# Fitting a minibinder to the ATP synthase epsilon chain

The starting design is a 70-residue minibinder that lays two helices and a strand against the ATP synthase epsilon chain from Planctomycetota.

Starting design: SKFKKALEKAIEFIDEFVEELPEEERELFKKPFEELKELIEELFKKPGKKGKLDYKVKKDFFIVKYKELD

Target: MAGKSFQFTLTTPQGKLLNIAASQVILPAHDGQLGVLPGRAPMVVKLGIGPLRVDVADSSKGEGGSRQYLVEEGFAHMVGDKLTILTSGATAAETLTEGEAQSELTKAEQNAAAATTDQNERTRRQKRVERARVAVRMARSGKGI

Folding the sequences together gives this model.
Amino acid sequence: MAGKSFQFTLTTPQGKLLNIAASQVILPAHDGQLGVLPGRAPMVVKLGIGPLRVDVADSSKGEGGSRQYLVEEGFAHMVGDKLTILTSGATAAETLTEGEAQSELTKAEQNAAAATTDQNERTRRQKRVERARVAVRMARSGKGI
Amino acid sequence: SKFKKALEKAIEFIDEFVEELPEEERELFKKPFEELKELIEELFKKPGKKGKLDYKVKKDFFIVKYKELD
Repeated sequence: MAGKSFQFTLTTPQGKLLNIAASQVILPAHDGQLGVLPGRAPMVVKLGIGPLRVDVADSSKGEGGSRQYLVEEGFAHMVGDKLTILTSGATAAETLTEGEAQSELTKAEQNAAAATTDQNERTRRQKRVERARVAVRMARSGKGI
Repeated sequence: SKFKKALEKAIEFIDEFVEELPEEERELFKKPFEELKELIEELFKKPGKKGKLDYKVKKDFFIVKYKELD
């Protein structure tokens, strides 16, 4: 009934990072992780900052059959058998290191602790902290290397 | 009209996201975001055979989807 795969694209301002056939995508909606399988009814959702997992339908090398990214805010939409993610940034999980992620978290927390009268700046600082915390968690989860 | 308000708010989320992007990045997303707005408008039209439209549009998030039927 539903197909075994759907087309998945991951797009950032720099271009398309992925354009592949996927068997499942787990994306970070604002209020939790949302799974997408073939045949899913049409949807649009606003992304939160978090881990994106893409299970590749046709891994030619058998590399575990999945990809993971730290994505920033953006949008996801599904229509037909095509899922599109538009995000302001996506970082491949295998490029995250615990040391660099922890250093960024420390800097972000220090910056957010400083006083500011600008509400937009306060919001930007909190998002930086949130992204850094996710990066640390993802770097630790990939600790097989 | 509650559909109209929800649609307008979803479009506002997209416009606000674009506005927060650096100016040089806005052009790269312009066409994809127009396509996204068109899709949102289509989702708010009468539901198809897949079921009833389920949507939540709040200050900090939105989701628009059809509920699946058994």

The binder's first helix brings Ile14 and Phe17 onto target Phe75. Its second helix runs from target Pro13, past Leu86 and Phe75, to Val44. In its second strand, Phe62, Val64 and Tyr66 form backbone hydrogen bonds with target Lys46, Val44 and Pro42, respectively.

Every structure and outcome here is a computed prediction, not a laboratory measurement. Each candidate is made from the best design so far, the incumbent, and compared with it.

## Tyrosine 55 to phenylalanine, phenylalanine 61 to tyrosine

When these substitutions enter the starting design, predicted binding holds steady, and neither is kept. Binder position 55 has no stable target contact either way, and ring 61 rests on target His30 with or without a hydroxyl.

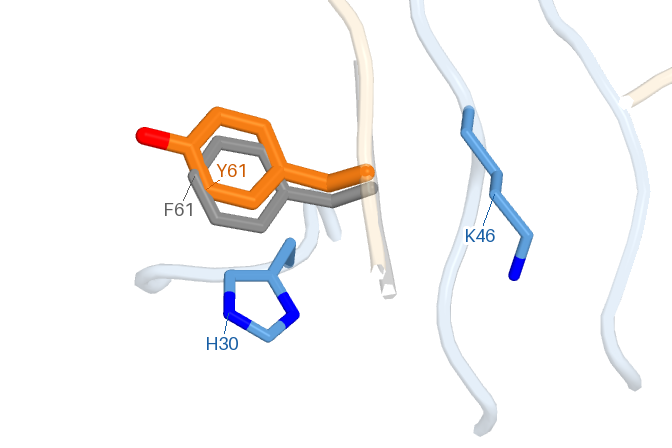
Phenylalanine 61 to tyrosine, old side chain gray and new orange, with target His30 and Lys46 in blue. These views use one predicted model apiece and draw its polar contacts as dashes; the discussion ignores those that don't recur across predictions.

## Valine 64 to leucine, lysine 65 to tryptophan, tyrosine 66 to methionine

For this trio, the computed verdict on binding is unfavorable. The original stretch pairs with the target backbone and sets Lys65 against target Met43, near the like-charged Arg40. Removing that repulsion sounds helpful, but the candidate cannot be placed reliably, and no single substitution can be blamed.

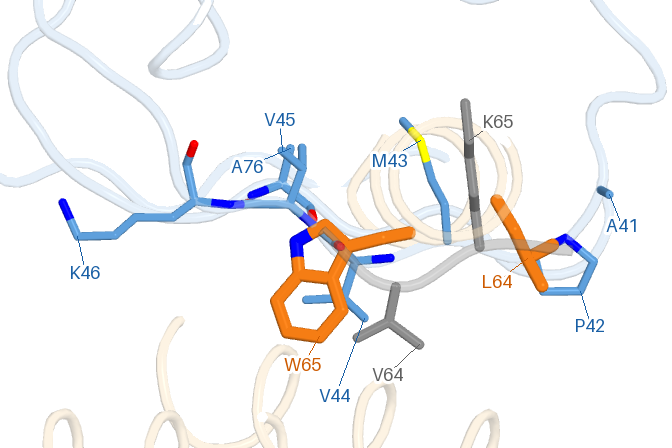
Lysine 65 to tryptophan and valine 64 to leucine, overlaid on the incumbent's pose beside target Met43 and Val44.

## Phenylalanine 62 to glutamate, tyrosine 66 to phenylalanine

The predicted consequence for complex formation is a large loss. Binder Phe62 lies against target Val44, Val45, Lys46 and Phe75, and Tyr66 against target Pro42. Burying a carboxylate at 62 is the likelier cost, though the substitutions come together and the new pose is uncertain.

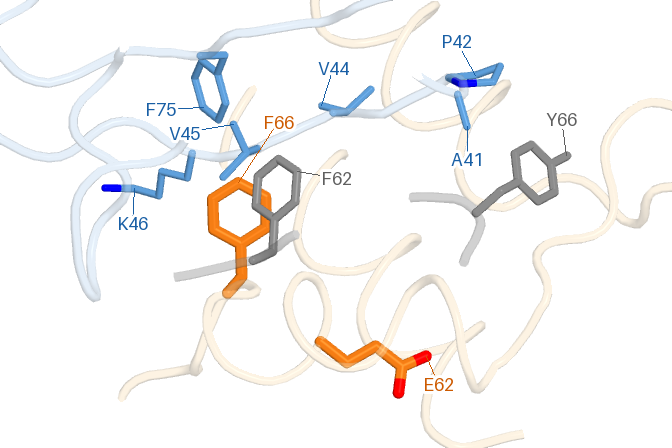
Phenylalanine 62 to glutamate and tyrosine 66 to phenylalanine, overlaid on the incumbent's pose near target Pro42, Val44 and Phe75.

## Leucine 28 to glutamate

In this variant, modelled recognition of the target is far poorer than in the incumbent. Binder Leu28 covers target Pro13, whose nonpolar ring probably offers a charged side chain little. No dependable pose emerges.

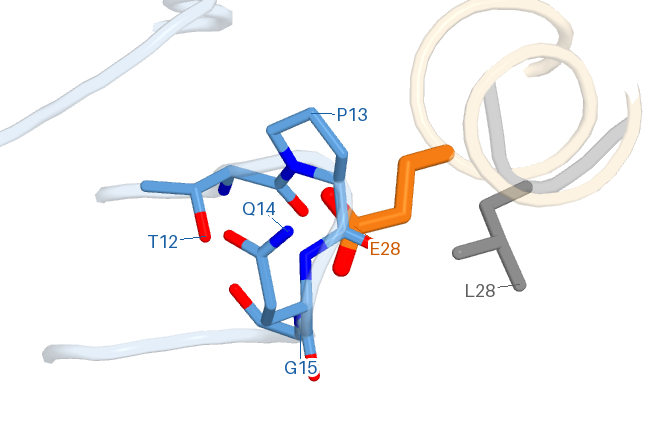
Leucine 28 to glutamate, overlaid on the incumbent's pose by target Thr12 through Gly15.

## Valine 64 to isoleucine

Predicted binding surpasses the incumbent's, and this candidate takes its place. The backbone hydrogen bond to target Val44 persists, while binder Leu43 loses contact with that valine. The contacts do not explain the gain; perhaps isoleucine adds useful bulk while keeping the beta branching that strands favor.

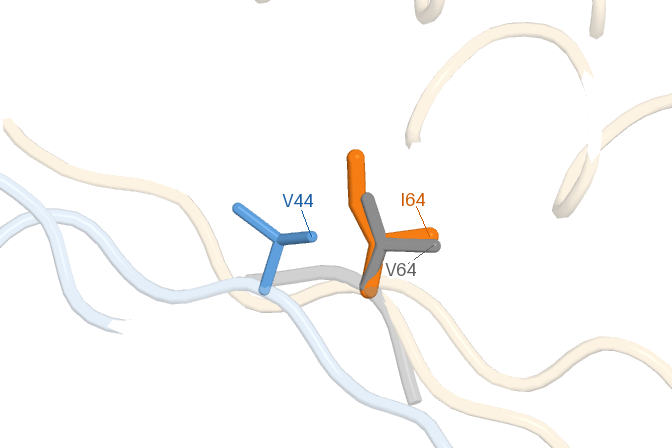
Valine 64 to isoleucine beside target Val44.

## Isoleucine 14 to leucine, isoleucine 63 to leucine, isoleucine 64 to glutamine

After these substitutions, the binder is expected to lose much of its affinity. The isoleucines meet target Phe75, Val45 and Val44, respectively; their replacements cannot be located with confidence. Removing adjacent beta-branched residues may weaken the pairing strand.

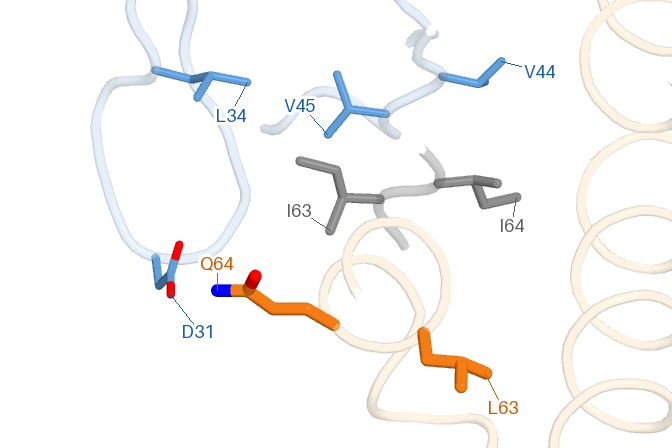
Isoleucine 63 to leucine and isoleucine 64 to glutamine, overlaid on the incumbent's pose near target Val44 and Val45.

## Isoleucine 40 to leucine

When leucine is introduced here, predicted binding is about unchanged, so Ile40 stays. Either isomer gives target Val44 a similar hydrophobic partner. Binder Leu43 regains contact with that valine, to no evident benefit.

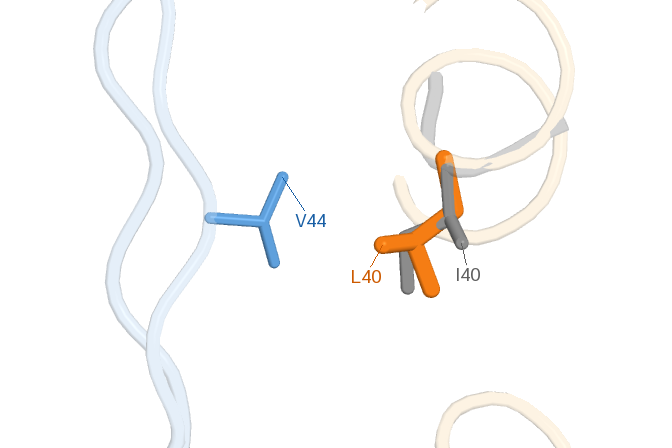
Isoleucine 40 to leucine beside target Val44.

## Phenylalanine 29 to methionine, leucine 43 to methionine, phenylalanine 61 to tyrosine

Here the computed binding verdict is strongly favorable, and all three substitutions are carried forward. Binder Met29 keeps the ring's contacts with target Thr11, Thr12 and Pro13 but trades Thr87 for Leu86, which binder Leu36 now also reaches. A flexible chain may let the helix settle better.

Binder Met43 retains target Pro42 but loses the target's own Met43, and Tyr61 stays on target His30. The credit belongs to the set.

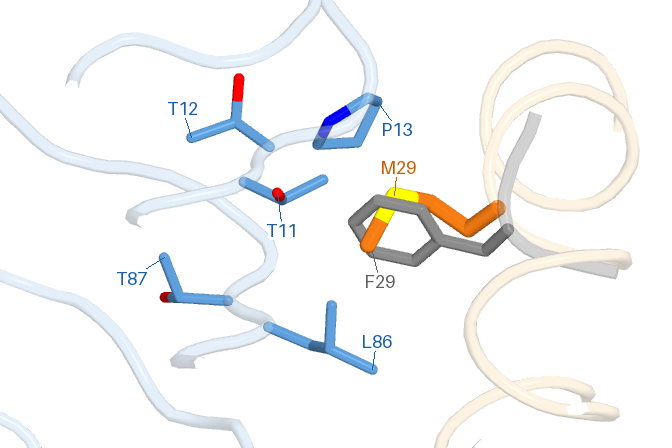
Phenylalanine 29 to methionine among target Thr11, Thr12, Pro13, Leu86 and Thr87.

## Leucine 28 to glutamate, alongside Met29

The consequence for complex formation is a large predicted loss. Binder Glu28 forms a salt bridge with target Lys16 but gives up leucine's contact with target Pro13. The ion pair apparently cannot repay the lost nonpolar packing.

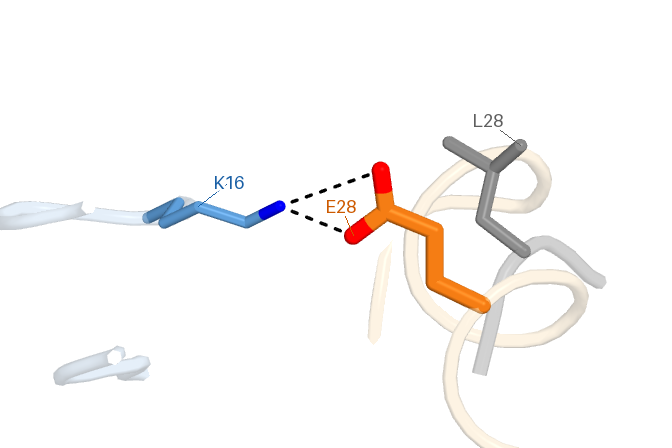
Leucine 28 to glutamate near target Lys16, with the incumbent overlaid on the new pose.

## Alanine 10 to phenylalanine

With this substitution, modelled recognition is poorer than in the incumbent. Neither side chain touches the target consistently, so contacts offer no explanation. The ring might crowd the binder's own fold.

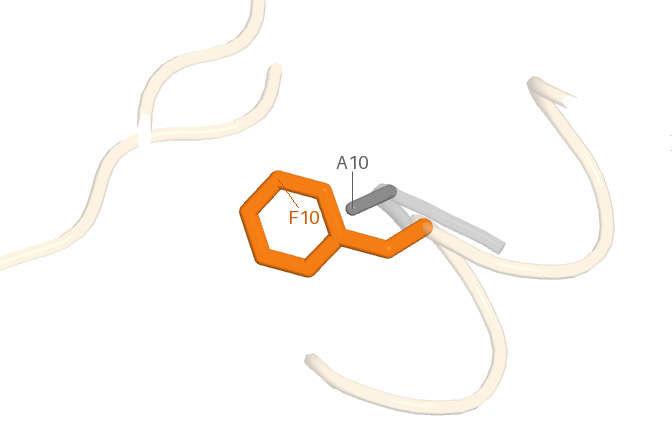
Alanine 10 to phenylalanine, with no target residue near enough to draw.

## Phenylalanine 44 to leucine, isoleucine 63 to leucine

Predicted binding by this candidate trails the incumbent's. Binder position 63 still rests on target Val45, and binder position 44 has no lasting target contact before or after, leaving the cause open.

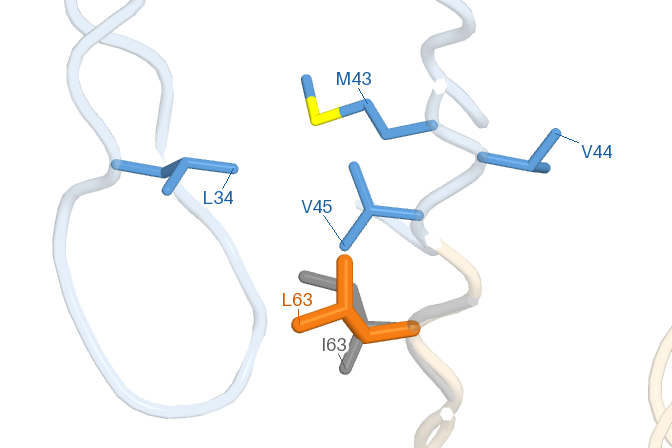
Isoleucine 63 to leucine near target Leu34, Met43, Val44 and Val45.

## Isoleucine 63 to leucine

After this substitution alone, expected affinity is level with the incumbent's, and Ile63 remains. Both isomers cover target Val45. That points to phenylalanine 44 to leucine as the preceding candidate's liability, perhaps through looser packing within the binder.

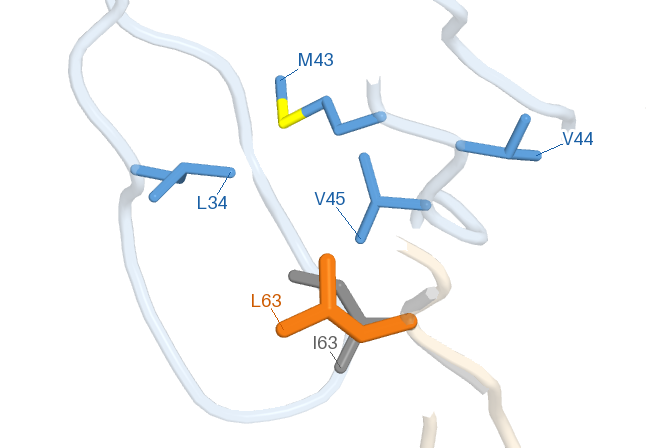
Isoleucine 63 to leucine with target Leu34 and Met43 through Val45.

## Methionine 29 to tryptophan, isoleucine 64 to valine, glutamate 68 to isoleucine

When these three are introduced, predicted binding declines sharply. Binder Trp29 adds target Thr87 to its contacts, while Leu36 loses target Leu86. Binder Val64 keeps its backbone bond, and Ile68 only grazes target Ala41, where glutamate had no regular partner. Their individual costs cannot be separated here.

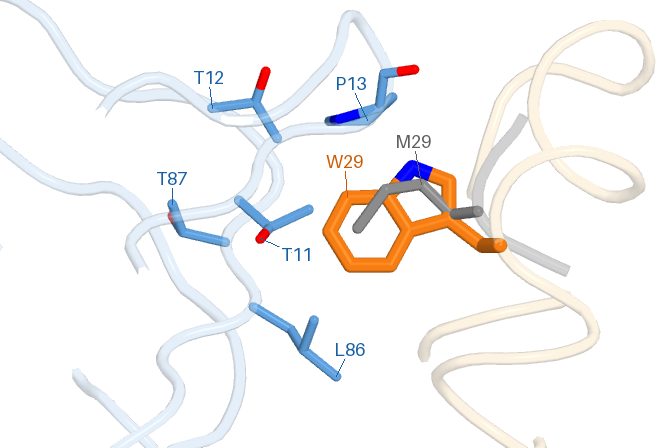
Methionine 29 to tryptophan among target Thr11, Pro13, Leu86 and Thr87.

## Isoleucine 64 to valine

Taking this reversion alone, the computed binding verdict is unfavorable, although the hydrogen bond to target Val44 survives. The preference for isoleucine thus holds in both directions. The loss is smaller than the trio's, suggesting that the other substitutions added a cost.

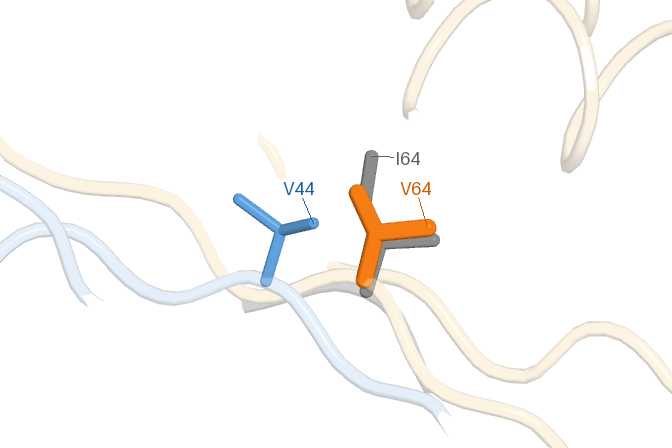
Isoleucine 64 to valine beside target Val44.

## Isoleucine 40 to tyrosine

The modelled effect on complex formation is a loss. Binder Tyr40 keeps target Val44 and adds His77, and further contacts appear elsewhere, but binder Leu36 comes off that valine. The larger ring may disturb a snug aliphatic fit, so more contact need not mean better packing.

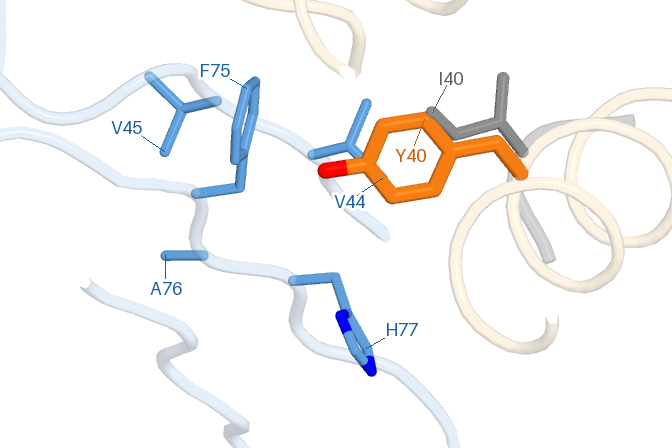
Isoleucine 40 to tyrosine near target Val44, Phe75 and His77.

## Leucine 7 to lysine, phenylalanine 13 to valine

In this candidate, predicted recognition improves, making it the new incumbent. Binder Phe13 has by now no stable hold on the target, whereas Val13 meets target Lys46 and Phe75. The smaller side chain may seat more easily. Binder position 7 stays off the interface, but a contribution from lysine cannot be excluded.

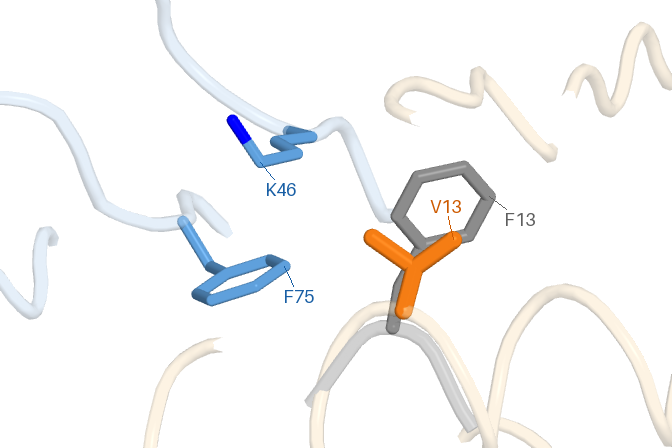
Phenylalanine 13 to valine beside target Lys46 and Phe75.

## Lysine 2 to glutamate, glutamate 25 to alanine, proline 32 to glutamate

Computed binding resembles that of the incumbent, which stays. Binder position 2 remains without a target partner, 25 still touches target Pro13, and 32 still touches target Leu86. These sites seem tolerant of quite different chemistry, at least in combination.

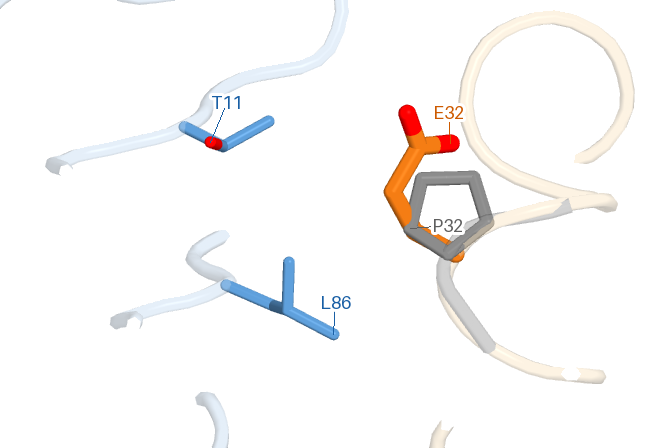
Proline 32 to glutamate beside target Thr11 and Leu86.

## Methionine 29 to tryptophan

After this substitution, the binder is expected to lose affinity. The indole adds target Thr87, but binder Phe33 and Leu36 both leave target Leu86, and Val13 leaves target Phe75. A rigid ring may prop the helices away, consistent with the earlier gain in the set that replaced Phe29.

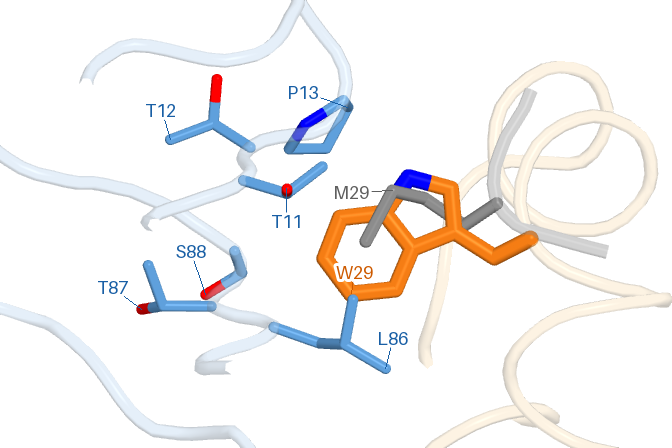
Methionine 29 to tryptophan between target Thr11 through Pro13 and Leu86 through Ser88.

## Isoleucine 64 to tyrosine

When tyrosine is introduced here, predicted binding falls steeply. It keeps the backbone bond to target Val44 and adds packing there, but binder Tyr66 loses its backbone bond to target Pro42. The bulky ring probably disrupts the end of the strand pairing.

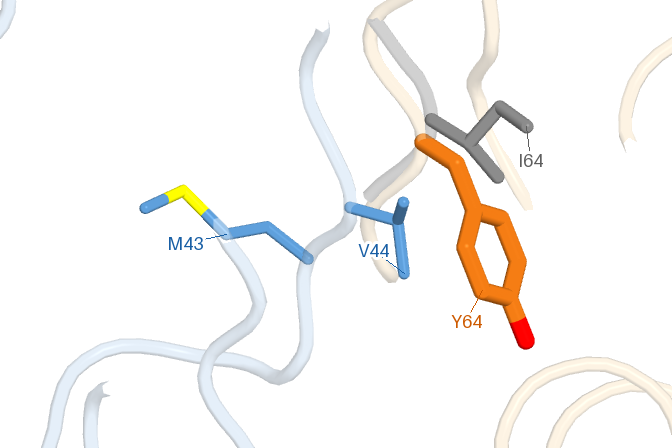
Isoleucine 64 to tyrosine beside target Met43 and Val44.

## The resulting design and what the target favors

The best design is the incumbent carrying Lys7, Val13, Met29, Met43, Tyr61 and Ile64. Its interface is confidently modelled, and its predicted binding is far better than that of the start.

Final design: SKFKKAKEKAIEVIDEFVEELPEEERELMKKPFEELKELIEEMFKKPGKKGKLDYKVKKDYFIIKYKELD

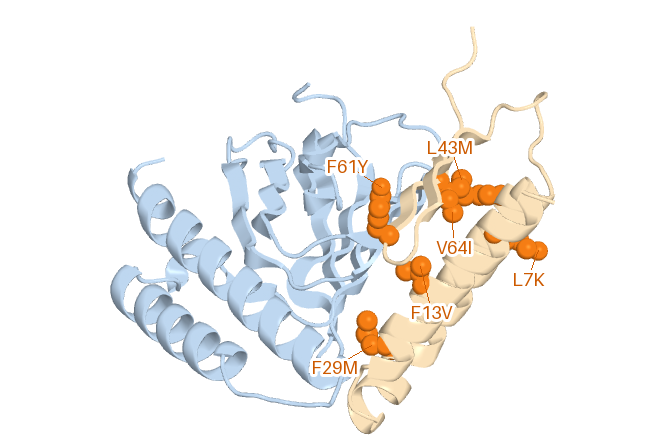
The final complex, target pale blue and binder pale orange, with side chains that differ from the start as orange spheres.

The predictions favor a binder strand paired with the target backbone from Pro42 to Lys46. On that strand they favor phenylalanine at 62, isoleucine or leucine at 63, and isoleucine over valine or tyrosine at 64. Either phenylalanine or tyrosine at 61 can cover target His30.

From the helices, they favor close nonpolar packing: binder Val13, Ile14, Phe17, Phe33 and Leu36 around target Phe75, an aliphatic residue at 40 on target Val44, and Leu28 with a flexible Met29 over target Pro13.

They disfavor glutamate at binder position 28 and probably at 62, tryptophan at 29, and tyrosine at 40 or 64, even where new contacts form. Away from the interface, they favor keeping the binder's small Ala10 and, by inference, its Phe44.